The target is UPF0102 protein A2763_04520, from the Parcubacteria group.

Target sequence: MRKNVGKGGEDIACQFLERKGYKIVERNYRQKWGEIDIIAEKEGTVRFVEVKTVSRENPSYRPEELIHTTKLRKVARTAALYMEGKQDNREFQIDAVTVVMNEVTRIARCKLFEQVLEDNL

Starting nanobody, numbered sequentially along the chain: QVQLVETGGGLVQPGGSLRLSCTASGFTISNKWMTWYRQAPGKQRELVAVITPNGNDTNYTDSVRGRFTISRDNTKNMVYLQMNSLKPEDTAVYYCNVLGKRSWGQGTQVTVSS

The two are predicted to dock like this:
């Protein structure tokens, strides 16, 4: 999947997620208590998706290690408050997408990690 | 067979305290983010508190911050809600759950009345 505009990583993540059966609801949700990169739906559940874009794959780390524990705490809180504020009774989970971009070729590789708050991914 | 059972509710006067317990069976909570919600009569269920799997980080809705404390004991597969300085507006059925799940137990009734 290729993307050549300034929103590169997140746009690529959205297109990747759509091919994985996600329906994008909202992007760049920001409140004083936290931020969510992508809010989507899949199979009757709400998916709060964090996107990490890097210009080079780092084989020393598992992909979930790229999303810092402190950020996951804020995302979890923000997700719960989003669902309460919308009075949405659907189940939800936090997912992640890593986007490794080659800026020269404009080729990107995406990986999806579902339920990143579960220790046994 | 998967269950969360809430206990410890009761009738208490304003300014009083209660400690709620949540016992999980059929699964282990040690890697789960756990929550307490409450639902007052005629109102929507609302989030009260959240705790991380290791117990080190918590968050609360504004109306209970400083009065309620969520905690957990992973060796007993239990979650707790210590409620201090109770007010009539805290009257509700209280439920625990895994973050993101919407399967609710029976809950435990807390009534704050003079």
């Amino acid at each position: 999947m290729r993307k050549n505009v300034g929103k590169g990583g997140e746009d690529i993540a959205c297109q990747f997620l759509e091919r994985k059966g996600y329906k994008i609801v909202e992007r760049n949700y920001r409140q004083k208590w936290g931020e969510i990169d992508i809010i989507a739906e899949k199979e009757g559940t709400v998916r709060f998706v964090e996107v990490k874009t890097v210009s080079r794959e780092n084989p020393s780390y598992r992909p979930e290690e790229l999303i810092h524990t402190t950020k996951l705490r804020k995302v979890a809180r923000t997700a719960a408050l989003y669902m309460e504020g919308k009075q949405d009774n659907r189940e939800f989970q936090i997912d992640a997408v890593t986007v490794v971009m080659n800026e020269v070729t404009r080729i990107a590789r995406c990986k999806l990690f579902e339920q990143v708050l579960e220790d046994n991914l | 067979q998967v269950q969360l059972v809430e206990t410890g509710g009761g009738l208490v006067q304003p300014g009083g305290s209660l400690r709620l317990s949540c016992t999980a069976s059929g699964f282990t909570i040690s890697n789960k983010w756990m929550t307490w919600y409450r639902q007052a009569p005629g109102k929507q269920r609302e989030l009260v508190a959240v705790i991380t799997p290791n117990g080190n980080d918590t968050n609360y809705t504004d109306s209970v911050r400083g009065r309620f404390t969520i905690s957990r004991d992973n060796t007993k597969n239990m979650v707790y809600l210590q409620m201090n300085s109770l007010k009539p507006e805290d009257t509700a059925v209280y439920y625990c759950n895994v973050l993101g799940k919407r399967s609710w137990g029976q809950g435990t009734q807390v009534t704050v009345s003079s």

All structures and effects described here are computed predictions, untested by experiment.

What does P53S do in the binder's CDR2 loop?

Result: The replacement is expected to enhance affinity, and this mutant becomes the current lead. Neither proline nor serine makes a lasting contact with the target, so the contacts do not explain the gain.

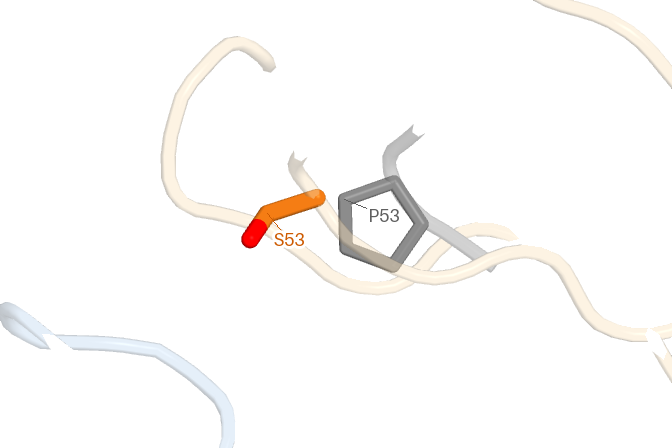
P53S, with the old side chain in gray and the new one in orange; target residues, blue in close-ups, are too distant to appear here. Dashes in these pictures mark polar contacts in a single prediction; some don't hold up in repeat predictions, and the text doesn't count them.

How does D57S, also in CDR2, affect the complex?

Result: Predicted affinity is essentially unchanged. Asp57 rests against the target's Arg73, while serine forms a hydrogen bond with it, apparently an even exchange. The current lead keeps Asp57.

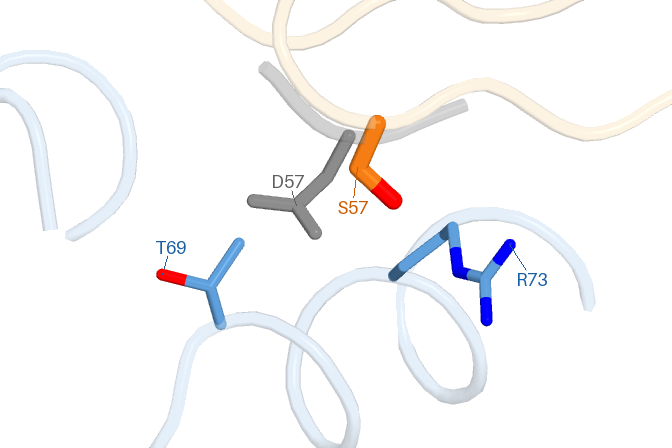
D57S beside the target's Thr69 and Arg73.

What happens with K32Y in CDR1?

Result: This replacement is predicted to destabilize the complex severely, and it is dropped. Lys32 lies against the target's Glu118 and forms a salt bridge with it. Tyrosine preserves the contact but has no positive charge, which suggests that charge pairing is what matters here. New contacts from the binder's Tyr60 and Lys101 do not compensate.

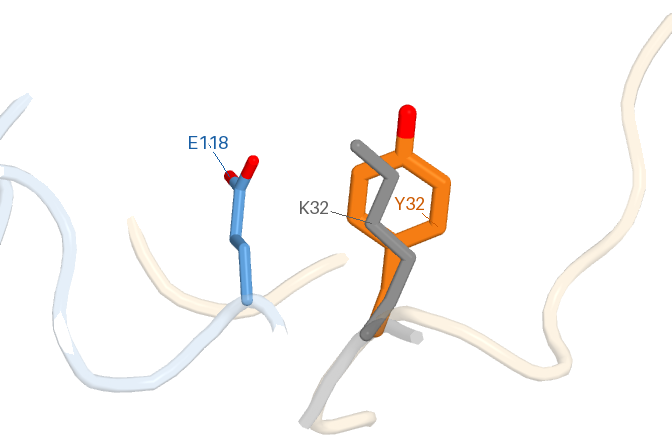
K32Y next to the target's Glu118.

How does N31Y+K101H+R102K fare?

Result: The predicted effect is strongly negative, so none of these replacements is kept. In CDR3, His101 only grazes the target's Glu91, where Lys101 makes a salt bridge. Lys102 loses the arginine's hydrogen bond to the target's Asn89 backbone and its contact with Arg90. In CDR1, Tyr31 reaches the target's Leu121, whereas Asn31 only brushes nearby residues. The lost salt bridge is a plausible cause, but this mutant does not isolate it.

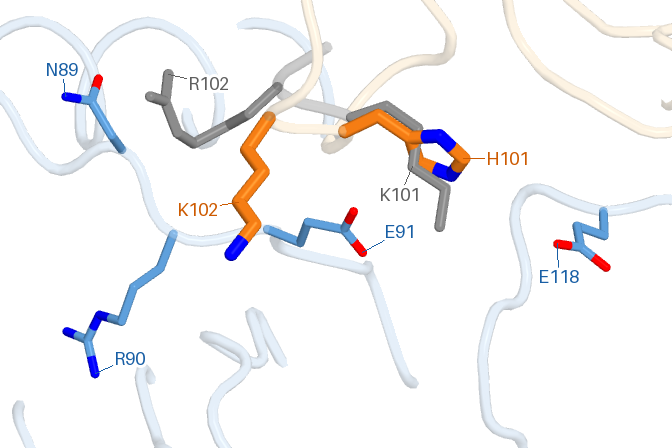
K101H and R102K with the target's Asn89, Arg90, Glu91 and Glu118.

What about R102S on its own?

Result: Affinity is expected to stay about the same, and Arg102 remains. Serine still touches the target's Glu91 but gives up the arginine's contacts with Asn89 and Arg90, including the hydrogen bond. Those interactions seem to contribute little.

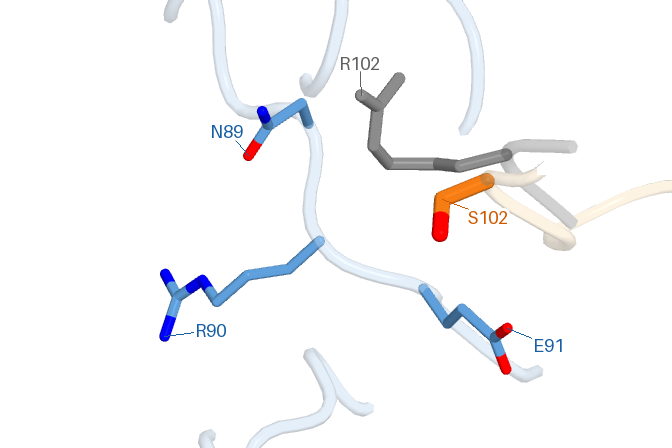
R102S alongside the target's Asn89, Arg90 and Glu91.

What comes of changing all three CDRs with N31Y+D57E+G100S?

Result: The combination is expected to reduce affinity and is set aside. Tyr31 hardly reaches the target's Glu118, while Glu57 gains a salt bridge to its Arg73. Ser100 keeps the glycine's backbone hydrogen bond with the target's Phe92 and also leans on that residue. Elsewhere, the target's Glu84 loses its hydrogen bond to the binder's Leu47 backbone and pairs with the binder's Arg102. No single replacement can be blamed.

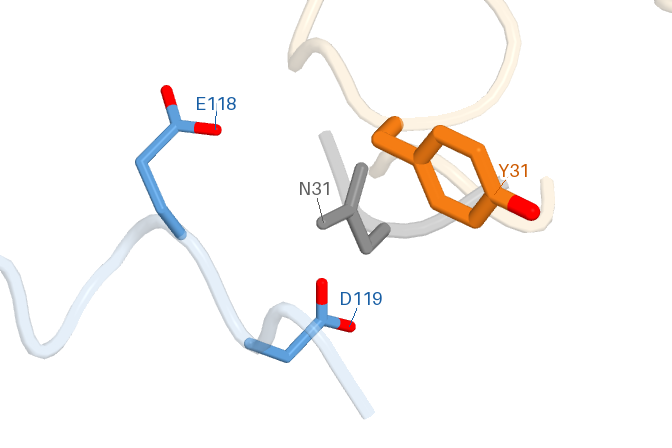
N31Y near the target's Glu118 and Asp119.

What does a negative charge in CDR2, introduced by N59D, do?

Result: N59D is predicted to stabilize the complex and joins P53S in the current lead. Asn59 simply touches the target's Arg73, whereas aspartate forms salt bridges with Arg73 and Arg77. These arginines sit about one helical turn apart, making a positive patch that probably favors an acidic partner. The binder's Gln44 also gains a hydrogen bond to the target's Glu84 backbone, while Asp57 in CDR2 eases away from Arg73.

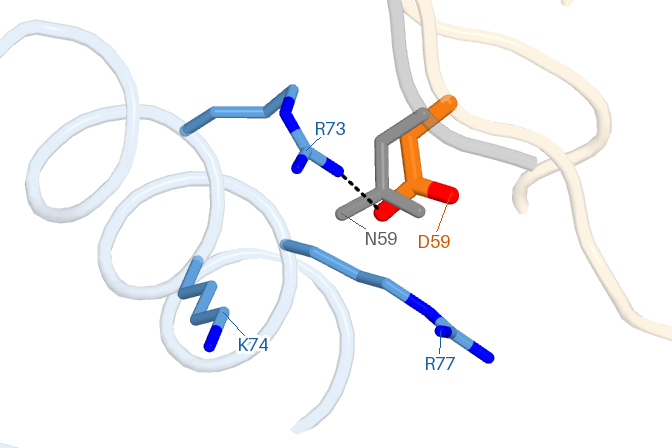
N59D with the target's Arg73, Lys74 and Arg77.

And a negative charge in CDR3, through G100D?

Result: This mutant is expected to reduce affinity sharply, so Gly100 stays. The backbone hydrogen bond with the target's Phe92 survives, but the new carboxylate sits near the target's Glu118, where repulsion is likely. Framework contacts also rearrange, and the binder's Leu47 loses its hydrogen bond to the target's Glu84.

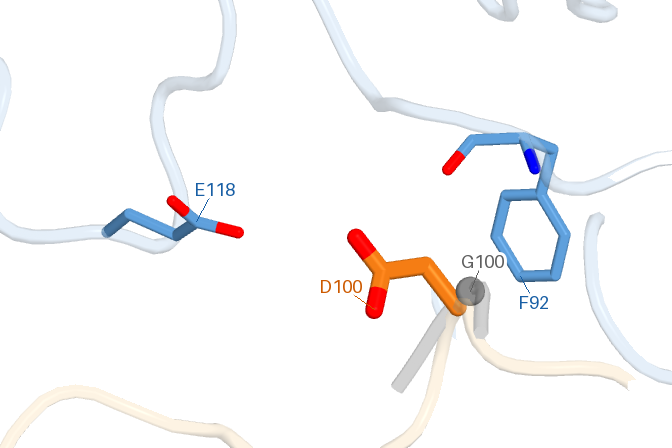
G100D beside the target's Phe92 and Glu118.

How does the complex respond to T58A in CDR2?

Result: The predicted effect is neutral, and the current lead is unchanged. Threonine and alanine both merely skim the target's Arg73, consistent with a peripheral position. Added contacts from the binder's Leu47 and Asp59 to the target's Arg77 bring no clear benefit.

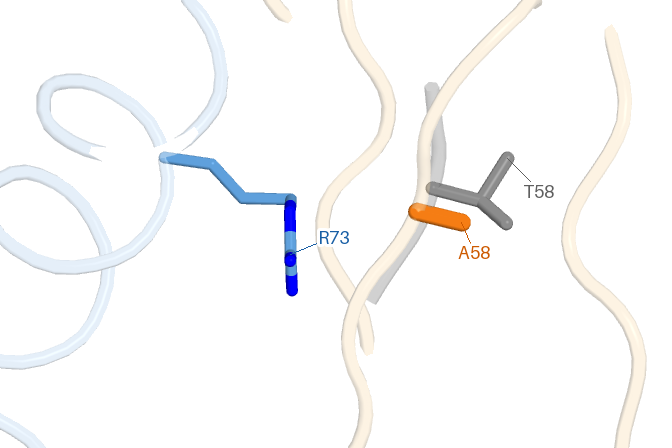
T58A near the target's Arg73.

What happens with the aromatic replacements D57Y+T58Y+G100W?

Result: Together they are predicted to destabilize the complex, and none is retained. Tyr57 settles against the target's Arg73, Tyr58 finds no lasting partner, and Trp100 spreads over the target's Phe92, Leu117 and Glu118. However, the binder loses the salt bridge from Asp59 to Arg73, the hydrogen bond from Leu47 to Glu84, and the contact from Trp33 to Leu72. The added bulk may displace more useful interactions than it creates.

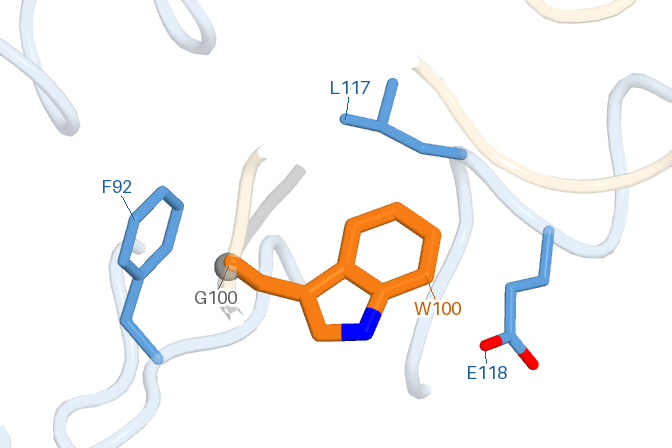
G100W with the target's Phe92, Leu117 and Glu118.

What if D59L makes position 59 hydrophobic?

Result: The predicted effect is negative, and Asp59 is kept. Leucine lies against the target's Arg77 but cannot form the aspartate's salt bridges with Arg73 and Arg77. This supports the idea that charge matters at this position.

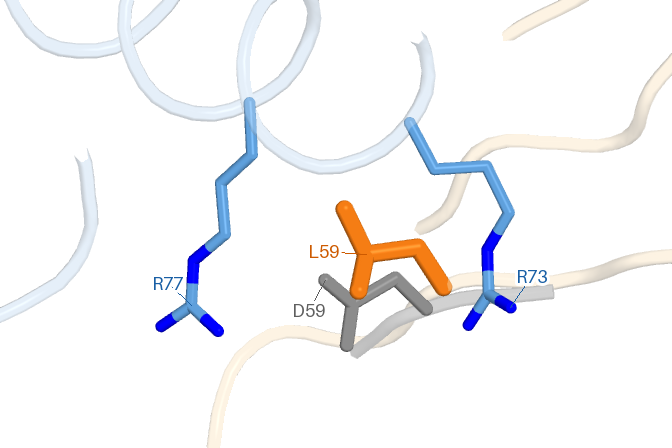
D59L next to the target's Arg73 and Arg77.

What if D59E lengthens the side chain instead?

Result: No appreciable change in affinity is predicted, so Asp59 stays. Glutamate touches the target's Arg73 and Arg77 and keeps a salt bridge with Arg73. Either acid appears to serve, suggesting that charge counts for more than length.

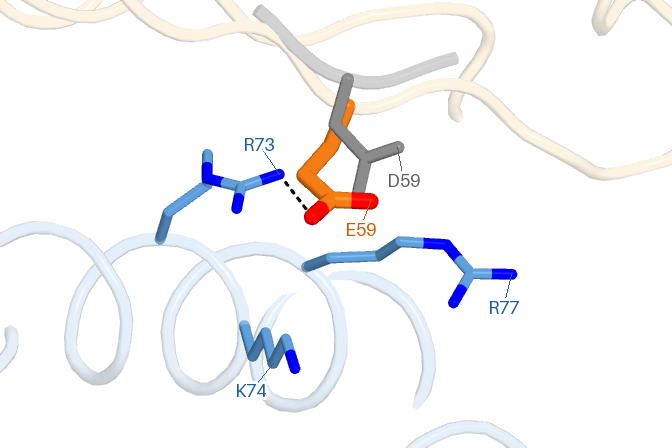
D59E alongside the target's Arg73, Lys74 and Arg77.

How does R102K fare by itself?

Result: The complex is predicted to be about as stable as before, and Arg102 is retained. Lysine contacts the target's Arg90 and Glu91 but loses the contact with Asn89 and the hydrogen bond to the Asp88 backbone. This tolerance points toward N31Y or K101H as the problem in the earlier combination, although the current lead has changed since then.

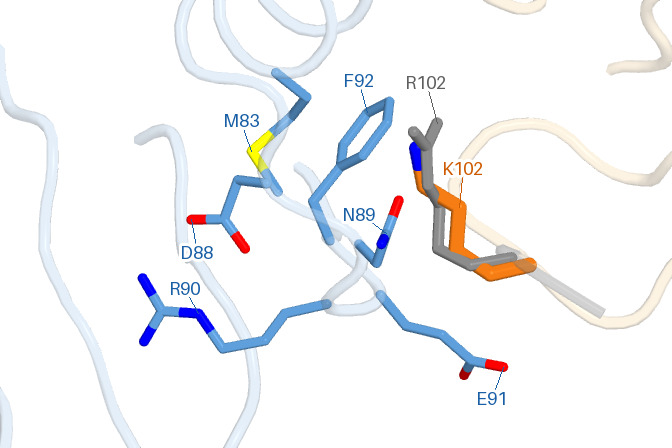
R102K with the target's Met83 and residues Asp88 through Phe92.

What is the effect of G100L in CDR3?

Result: Leucine is predicted to destabilize the complex greatly and is not adopted. It contacts the target's hydrophobic Phe92, Ile94 and Leu117, but the backbone hydrogen bond with Phe92 disappears and the nanobody shifts on the target. The binder's Leu99 leaves Phe92, and its Gln44 and Leu47 lose their hydrogen bonds to the target's Glu84. The leucine seems to fit only at the expense of the existing arrangement.

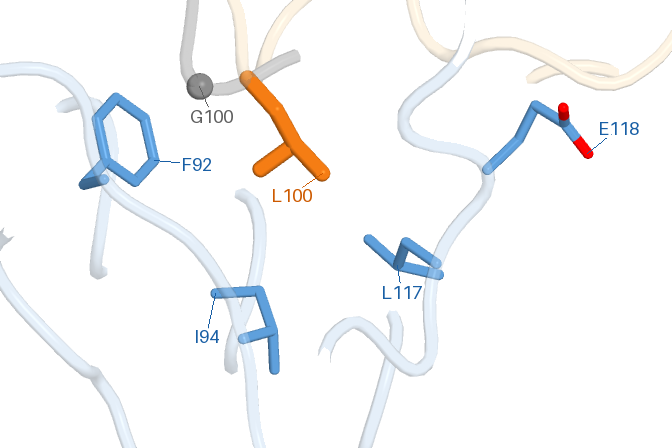
G100L among the target's Phe92, Ile94, Leu117 and Glu118.

And G100Y at the same position?

Result: Tyrosine is expected to reduce affinity, so glycine remains. Tyr100 keeps the backbone hydrogen bond, touches the target's Phe92 and Gln115, and forms a hydrogen bond with its Glu118. Yet the binder's Gln44 and Leu47 again lose their bonds to the target's Glu84. The Leu47 bond vanishes in every mutant that replaces Gly100, suggesting that a side chain here disturbs how the framework sits.

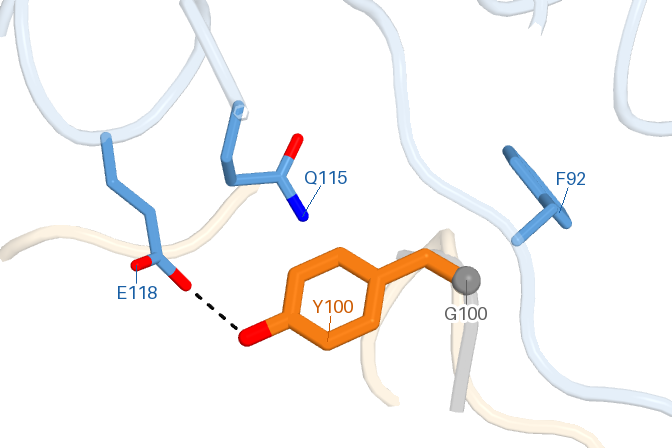
G100Y beside the target's Phe92, Gln115 and Glu118.

What does N56S+T58A+L99F do across CDR2 and CDR3?

Result: The predicted effect is positive, and this mutant becomes the current lead. Phe99 keeps the leucine's contacts with the target's Ala76, Phe92 and Leu117 and extends to Ile94. Position 56 has no lasting target contact before or after, and position 58 stays peripheral. The binder's Asp57 gains a salt bridge to the target's Arg73, while its Asp59 still touches the target's Arg77 but loses that salt bridge. Better filling of the hydrophobic patch is a plausible explanation, since T58A alone is neutral, but L99F is never tried separately.

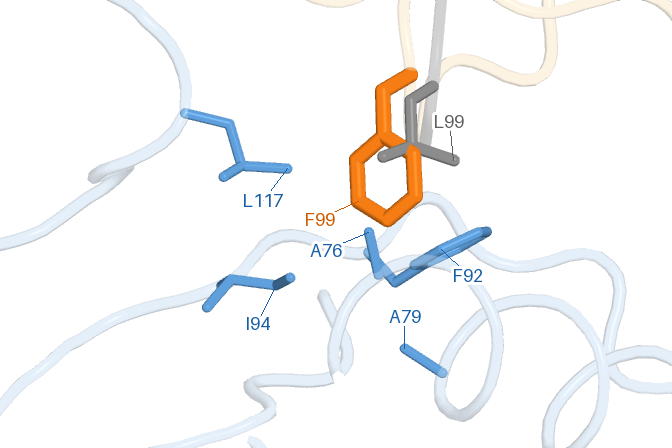
L99F with the target's Ala76, Ala79, Phe92, Ile94 and Leu117.

The best design overall is P53S+N56S+T58A+N59D+L99F, which is expected to enhance affinity greatly relative to the starting nanobody.

Final sequence: QVQLVETGGGLVQPGGSLRLSCTASGFTISNKWMTWYRQAPGKQRELVAVITSNGSDADYTDSVRGRFTISRDNTKNMVYLQMNSLKPEDTAVYYCNVFGKRSWGQGTQVTVSS

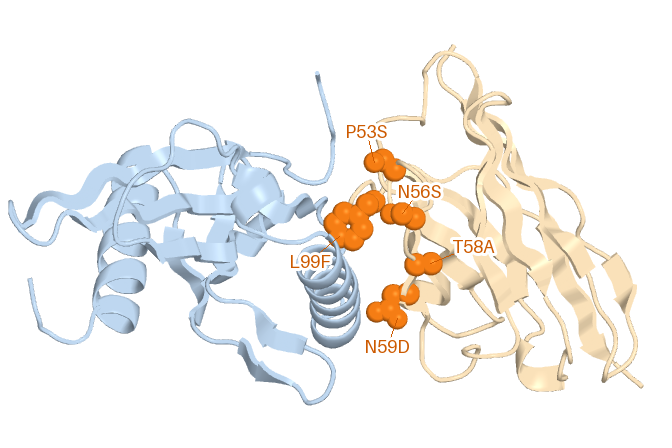
The final complex, with the target in pale blue, the binder in pale orange and side chains that differ from the start as orange spheres.

For this target, the predictions favor a hydrophobic center flanked by matching charges. The binder's aromatic Trp33 and Phe99 together cover the target's Leu72, Ala76, Phe92, Ile94 and Leu117. An acid at binder position 59 suits the target's Arg73 and Arg77, which in the final model also pair with the binder's Asp57 and Asp62, respectively. The binder's Lys32 and Lys101 meet the target's Glu118 and Glu91, with the evidence clearest for Lys32.

The models also favor glycine at binder position 100, its backbone bonded to the target's Phe92, and serine over proline at 53, while positions 58 and 102 tolerate some change. They disfavor removing the charge at 32 or 59 and adding a side chain at 100, especially aspartate or leucine, even when it makes new contacts.